# Side-chain recognition between a minibinder and the toxin RelE

The target was the addiction module toxin RelE from Alphaproteobacteria, possibly a single domain of it: MRIIWTETARRARQQATAYIAAQNRVAALDVLDEVSRQTILLRDHPEMGRKGRRQGTREFIISRTPFLVVYRYLPKSETIEILHFLHGAQQWPPKR

The starting design was a 90-residue minibinder: NELEEEEKEQEEIMKKTKKALKKAKKKGKGADAIFLILLKLMLQINDLVEEGKTLSKKFLRNAMKLARKYEKELPKYVKVKEKHIKRYMR

Computed backbone of the complex, before any changes:
Amino acid sequence: MRIIWTETARRARQQATAYIAAQNRVAALDVLDEVSRQTILLRDHPEMGRKGRRQGTREFIISRTPFLVVYRYLPKSETIEILHFLHGAQQWPPKR
Amino acid sequence: NELEEEEKEQEEIMKKTKKALKKAKKKGKGADAIFLILLKLMLQINDLVEEGKTLSKKFLRNAMKLARKYEKELPKYVKVKEKHIKRYMR
């Protein structure tokens, strides 16, 4: 079982950690470590995320962080594909 | 073979990381720019592991060497990186 991050998800993760790093480098390292530690669990528990808004997707909340991943489990290819890396509802919706 | 392709991928990642660090130094960029380059390397290492790839000993030693080289500019990066590398050196 392998985990593949789409380019969209990789870009969002990079942007989120860079944003945190600009404010607090230690916090950025802690978040990155926590994200990595928890997303690896999907290899052993590919269905632990709740069913997502879109058919065929699941959502996994990364505890102790404000983030979640939207992913799909592809059992035929033994792959978990992370489609999005999102800040929780707090990013939604911004006012001008 | 597959291990050789993975080692070549890791060598390319390290080469690009070192090149980015040299360029940042030549431009006189500060610790924030160096930190972001090393943070990206940390993300790339995590991706290799999640993809089920074997991290070479040479790659892990080079990654630790870079973390220690910038310990003064990047407090606690070395501590976090040592923890990550020990987890993968099995």

All structures and binding outcomes described here were predicted by computation, and none came from an assay.

The site was largely helical. Target residues T17, A18, A21, L29 and L32 formed a mostly nonpolar patch, bordered by the charged R10, R13, R25 and D33, and a nearby strand contributed R2 to W5. The binder laid helix 2 across the patch toward the strand, while helix 4 met the target around V26, L29 and D33. Each variant was compared with the template, meaning the best design up to that point.

## Helix 2 and the nonpolar patch

The change L39W, in the middle of binder helix 2, gave a far poorer predicted binder. Leucine had rested against target T17 and L32, whereas the tryptophan variant could not be placed on the target with any certainty. The indole ring was probably too large for the space, and leucine stayed.

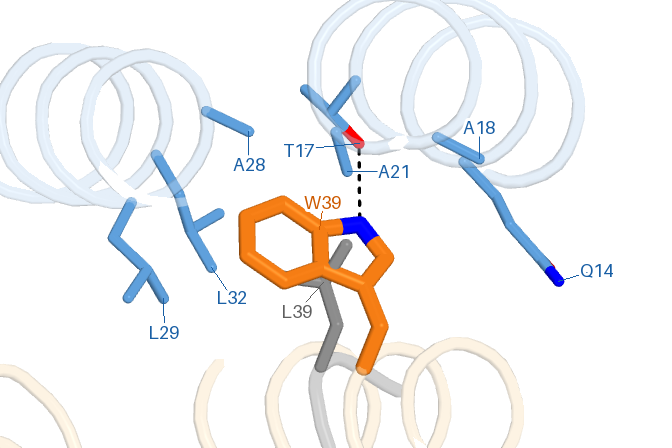
The binder change L39W, with the old side chain in gray, the new one in orange and target residues, including T17, L29 and L32, in blue. Throughout, dashed lines are the polar contacts of just the one model drawn; the text follows the consensus of the predictions, so the two can differ.

D32H, earlier in the same helix, came out ahead in the prediction and became the template. Aspartate had formed a salt bridge with target R25, while histidine lay against target A21. A largely neutral ring may have suited the edge of the patch better than a carboxylate, which is costly to strip of water.

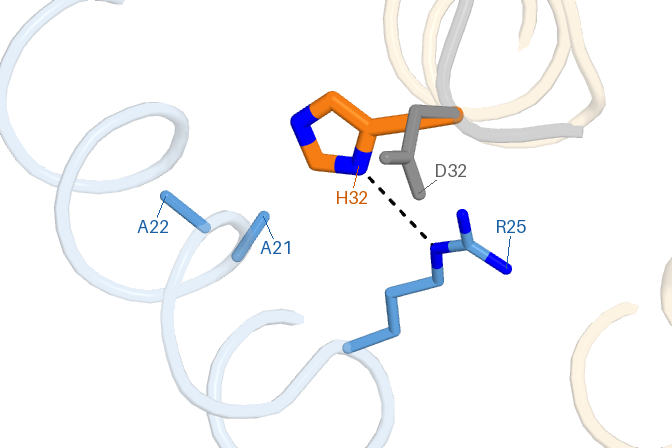
Binder D32H beside target A21, A22 and R25.

The next variant combined M42L and L43A in helix 2 and was predicted to bind more tightly, so both changes were carried forward. Binder L42 touched target L32 as methionine had. At position 43, leucine had reached target R13, Q14 and L32, of which alanine retained only L32. A less flexible residue at 42 or less crowding at 43 could have helped, but neither change was tested alone.

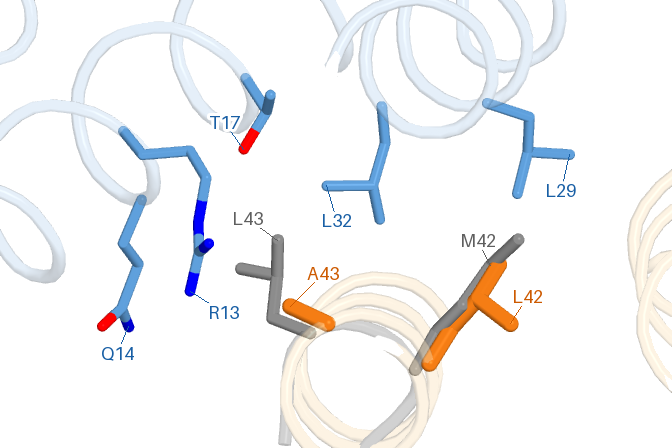
Binder M42L and L43A with target R13, Q14, T17, L29 and L32.

With A43G, predicted affinity was about the same, and the template kept alanine. Glycine only grazed target R13 and L32, while binder E50 gained a hydrogen bond to target S36. The contact between the alanine methyl group and target L32 was apparently either dispensable or offset elsewhere.

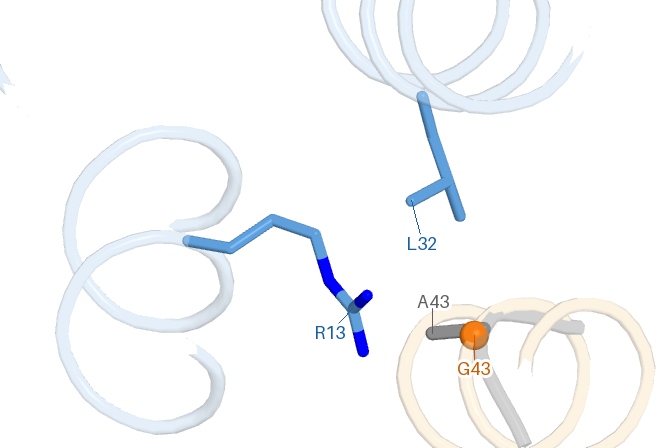
Binder A43G near target R13 and L32.

L36Y, also in helix 2, was expected to reduce affinity and was dropped. Tyrosine preserved leucine's contact with target A18 and also leaned on target Q14, forming a hydrogen bond with it. However, binder H32 lost the hydrogen bond and close contact that it made with target R25 in this template. Accommodating the larger ring may have cost more a turn away than it gained locally.

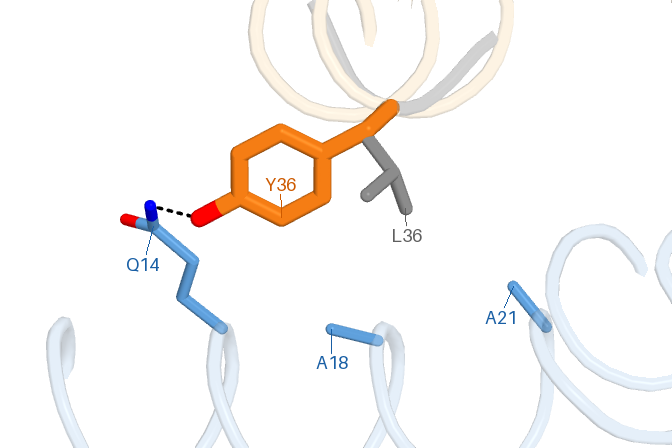
Binder L36Y with target Q14, A18 and A21.

## Helix 4 and the flank of helix 2

Predicted affinity was higher with Y77E, in binder helix 4, and the change entered the template. Tyrosine had lain against target L29; glutamate instead ran alongside target R25 and formed a salt bridge with it. Binder L39, L74 and H84 also gained contacts with target A28, R25 and L29, respectively. Both the charge pairing and a closer fit around it plausibly contributed.

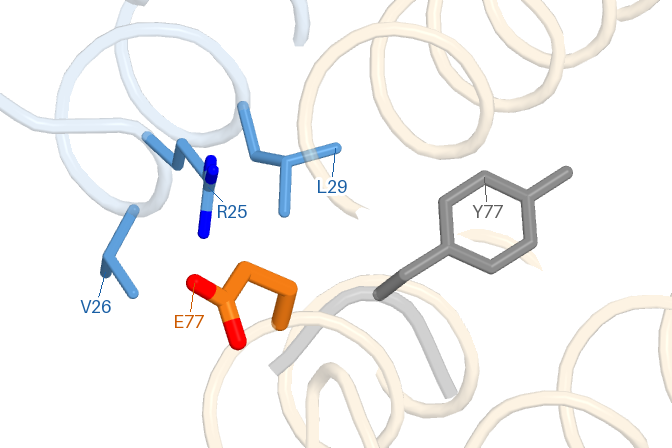
Binder Y77E beside target R25, V26 and L29.

I34K, in helix 2, left predicted binding essentially unchanged and was not adopted. Neither side chain made lasting contact with the target. Binder D47 and E51 lost their salt bridges to target R10 without an evident penalty, which suggested that these pairings were not decisive.

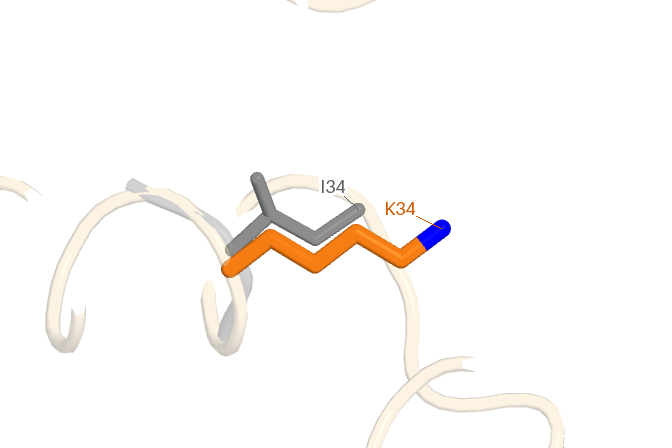
Binder I34K, with no target residue near enough to be drawn.

## The end of helix 2 at the target strand

The E50D variant came out far behind in the prediction and was set aside. Binder E50 had joined its backbone to that of target I3 by a hydrogen bond, nestled against target I3 and I40, and hydrogen-bonded to target W5 and T39. With aspartate, the binder took a different pose, in which D50 touched target R10 and formed a salt bridge with target R13. Since the charge was the same, the likely cause was the reach lost with one methylene group.

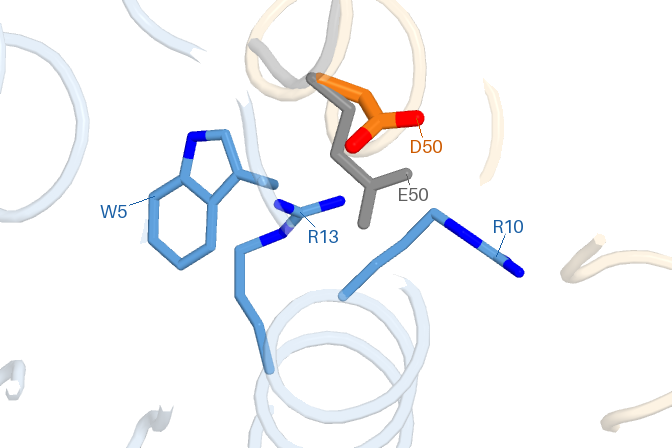
Binder E50D, with the old binder laid onto the new pose, near target W5, R10 and R13.

## The centre of the patch

L39I was predicted to bind more weakly and was not kept. By now binder L39 contacted target T17, A28, L29 and L32, and isoleucine maintained all of these but T17. Binder L74 and E77 also lost their hold on target R25, salt bridge included, with E77 meeting target V26 instead. As the two side chains are isomers, the result pointed to shape: isoleucine branches closer to the backbone.

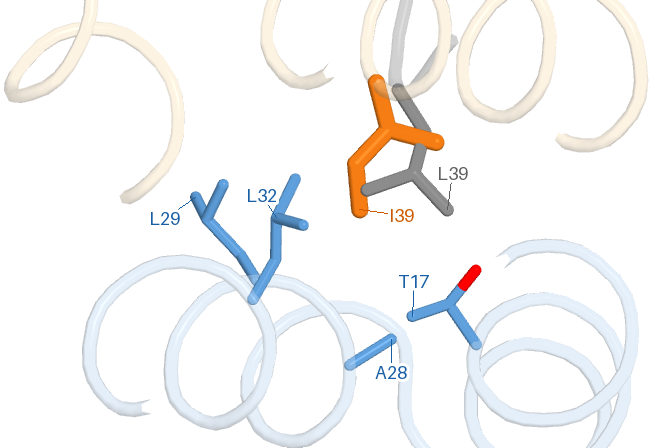
Binder L39I among target T17, A28, L29 and L32.

With L39V, predicted affinity was far lower, and leucine again remained. Valine merely brushed target T17, L29 and L32. Binder V49 also lost its backbone hydrogen bond to target R43, and binder H84 its contact with target L29. Taken with tryptophan and isoleucine, the shorter valine suggested a space closely matched to leucine in both volume and branching.

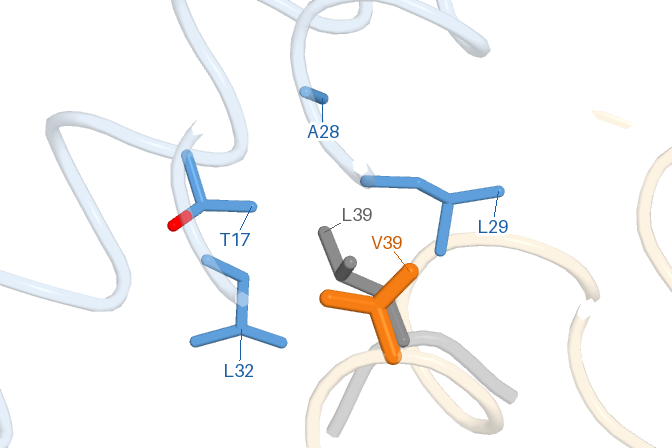
Binder L39V among target T17, A28, L29 and L32.

## The strand edge

E51D, at the end of helix 2, made a poorer predicted binder and was discarded. Glutamate had rested on target I4 and formed a salt bridge with target R10. Aspartate exchanged these for a salt bridge with target R2 and a hydrogen bond between its backbone and that of target I3. Other contacts appeared, such as binder K40 with target Q14, but binder H32, L39 and D47 lost interactions with target R25, A28 and R10, respectively. The new arrangement seemingly did not repay the lost packing.

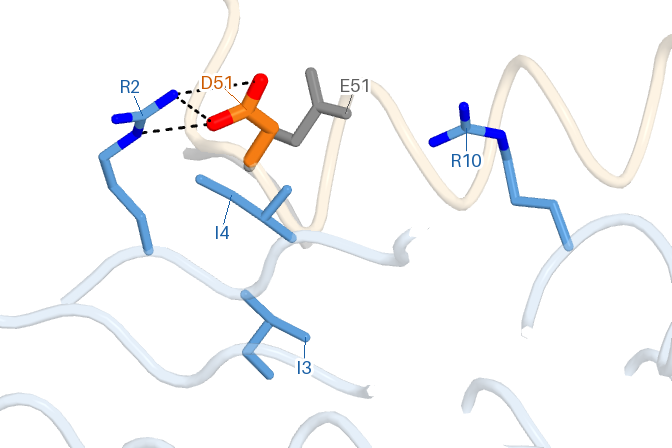
Binder E51D with target R2, I3, I4 and R10.

E50L was expected to reduce affinity, so the template was unchanged. Leucine preserved the backbone pairing with target I3 and the nonpolar contacts with target I3 and I40, and added a backbone hydrogen bond to target R43. The hydrogen bonds to target W5 and T39 disappeared, however, and binder L39 drew away from target T17 and A28. A hydrocarbon side chain appeared able to do only part of glutamate's job.

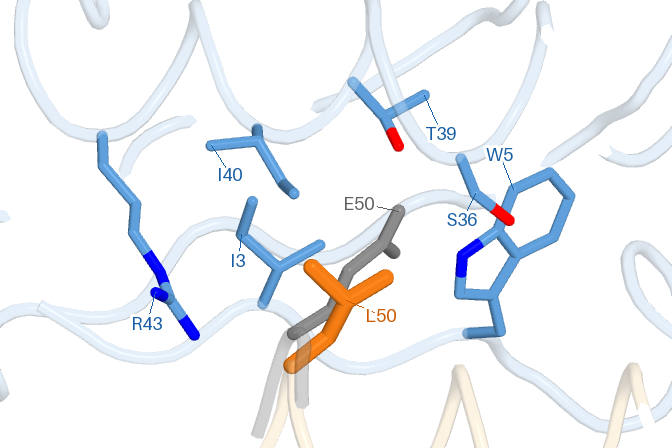
Binder E50L with target I3, W5, T39, I40 and R43.

The E50P variant likewise came out behind in the prediction and was not retained. Proline kept the backbone bond to target I3 and still touched target I3 and I40, but made no hydrogen bond to target W5 or T39. Binder V49 also lost its bond to target R43. Across this position, every replacement gave up glutamate's polar partners, and those that stayed paired with the strand fared less badly than aspartate.

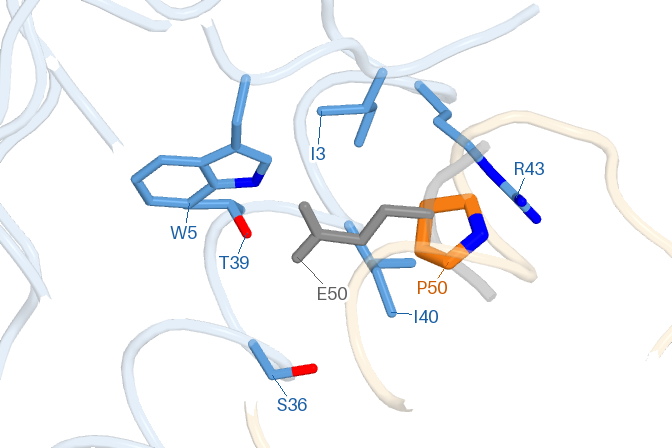
Binder E50P with target I3, W5, T39, I40 and R43.

## Helix 4 opposite target L29 and D33

R87L, near the binder's C terminus, lowered predicted affinity, and arginine stayed. It had formed a salt bridge with target D33 while lying close to the like-charged target R37. Leucine hardly reached D33, and contacts with target R25 and A28 were lost elsewhere. The salt bridge was probably worth more than any relief from repulsion.

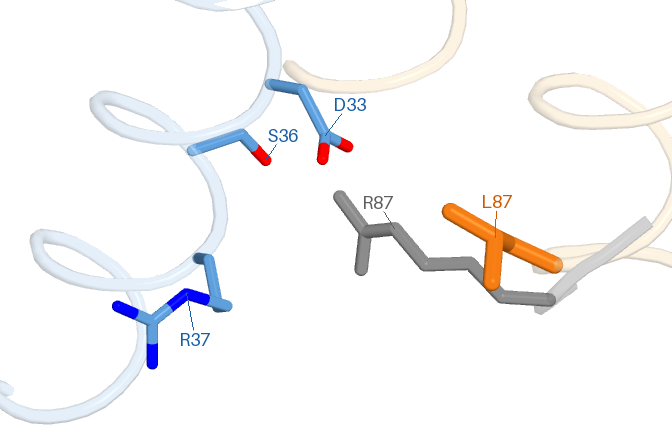
Binder R87L near target D33, S36 and R37.

K81F, in the same helix, was expected to enhance affinity and was carried forward. Phenylalanine, like lysine before it, made only glancing contact with target L29, so the local contacts did not explain the result. Binder E50 gained a hydrogen bond to target S36 and binder R87 settled against target R37, which hinted at an indirect effect on how the helices sat.

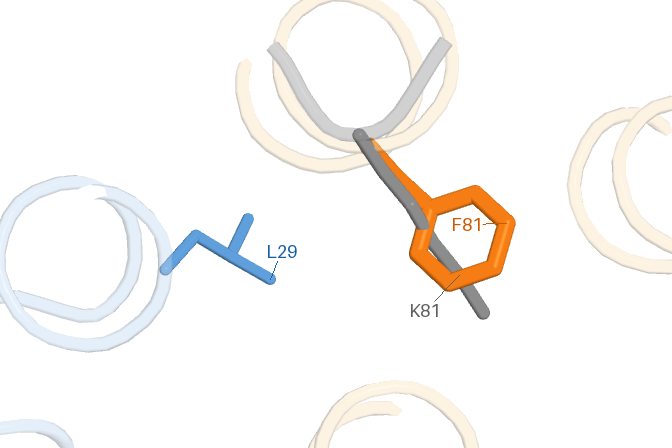
Binder K81F beside target L29.

## The start of helix 2, and helix 1

A31E, early in helix 2, came out about level in the prediction and was not adopted. Both alanine and glutamate only skimmed target R25. The added negative charge formed no salt bridge, so being near an arginine was apparently not enough.

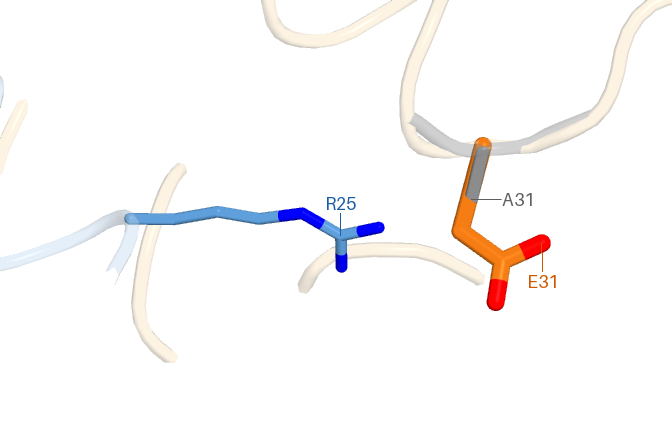
Binder A31E near target R25.

Predicted affinity was also about the same with K18E, in helix 1, and lysine was kept. Neither residue engaged the target consistently, which probably explained why reversing the charge mattered so little.

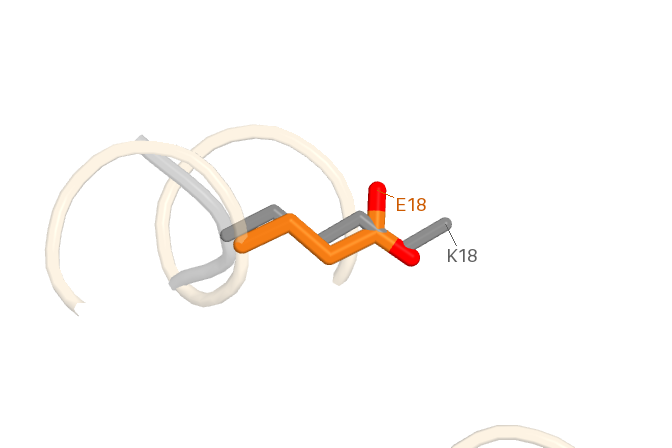
Binder K18E, with no target residue near enough to be drawn.

## The interface as a whole

The best design overall carried D32H, M42L, L43A, Y77E and K81F. It was predicted to bind far more tightly than the start, and its interface was modelled with confidence.

Its sequence was: NELEEEEKEQEEIMKKTKKALKKAKKKGKGAHAIFLILLKLLAQINDLVEEGKTLSKKFLRNAMKLARKYEKELPKEVKVFEKHIKRYMR

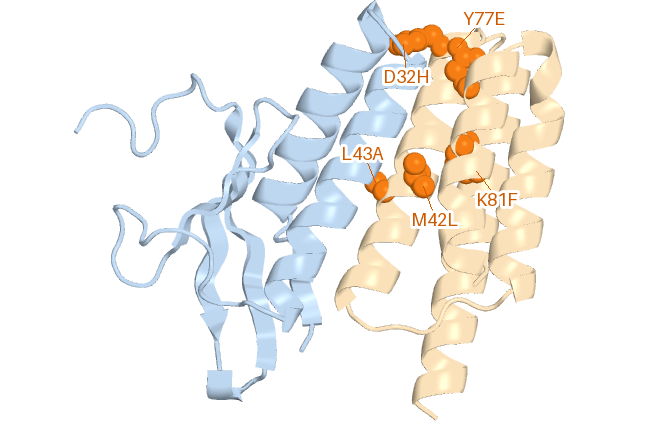
The final complex, with the target in pale blue, the binder in pale orange and the side chains that differ from the start as orange spheres.

The predictions favored a binder anchored at positions 39 and 50 of helix 2. Position 39 called for leucine against target T17, A28, L29 and L32, with bulky aromatic and beta-branched replacements best avoided. Position 50 called for glutamate, which could sit against the target strand at I3 while hydrogen-bonding to target W5, S36 and T39. Nonpolar residues at 50 were disfavored, as was shortening either E50 or E51 to aspartate.

Around these anchors, the predictions preferred histidine at binder position 32 and glutamate at 77, both beside target R25, and arginine at 87 opposite target D33. They also favored leucine over tyrosine at binder position 36, the combination of L42 with a small residue at 43, and phenylalanine at 81, although the basis of that last preference was unclear. Altering charge at binder positions 18, 31 and 34, which had little or no contact with the target, brought no predicted benefit.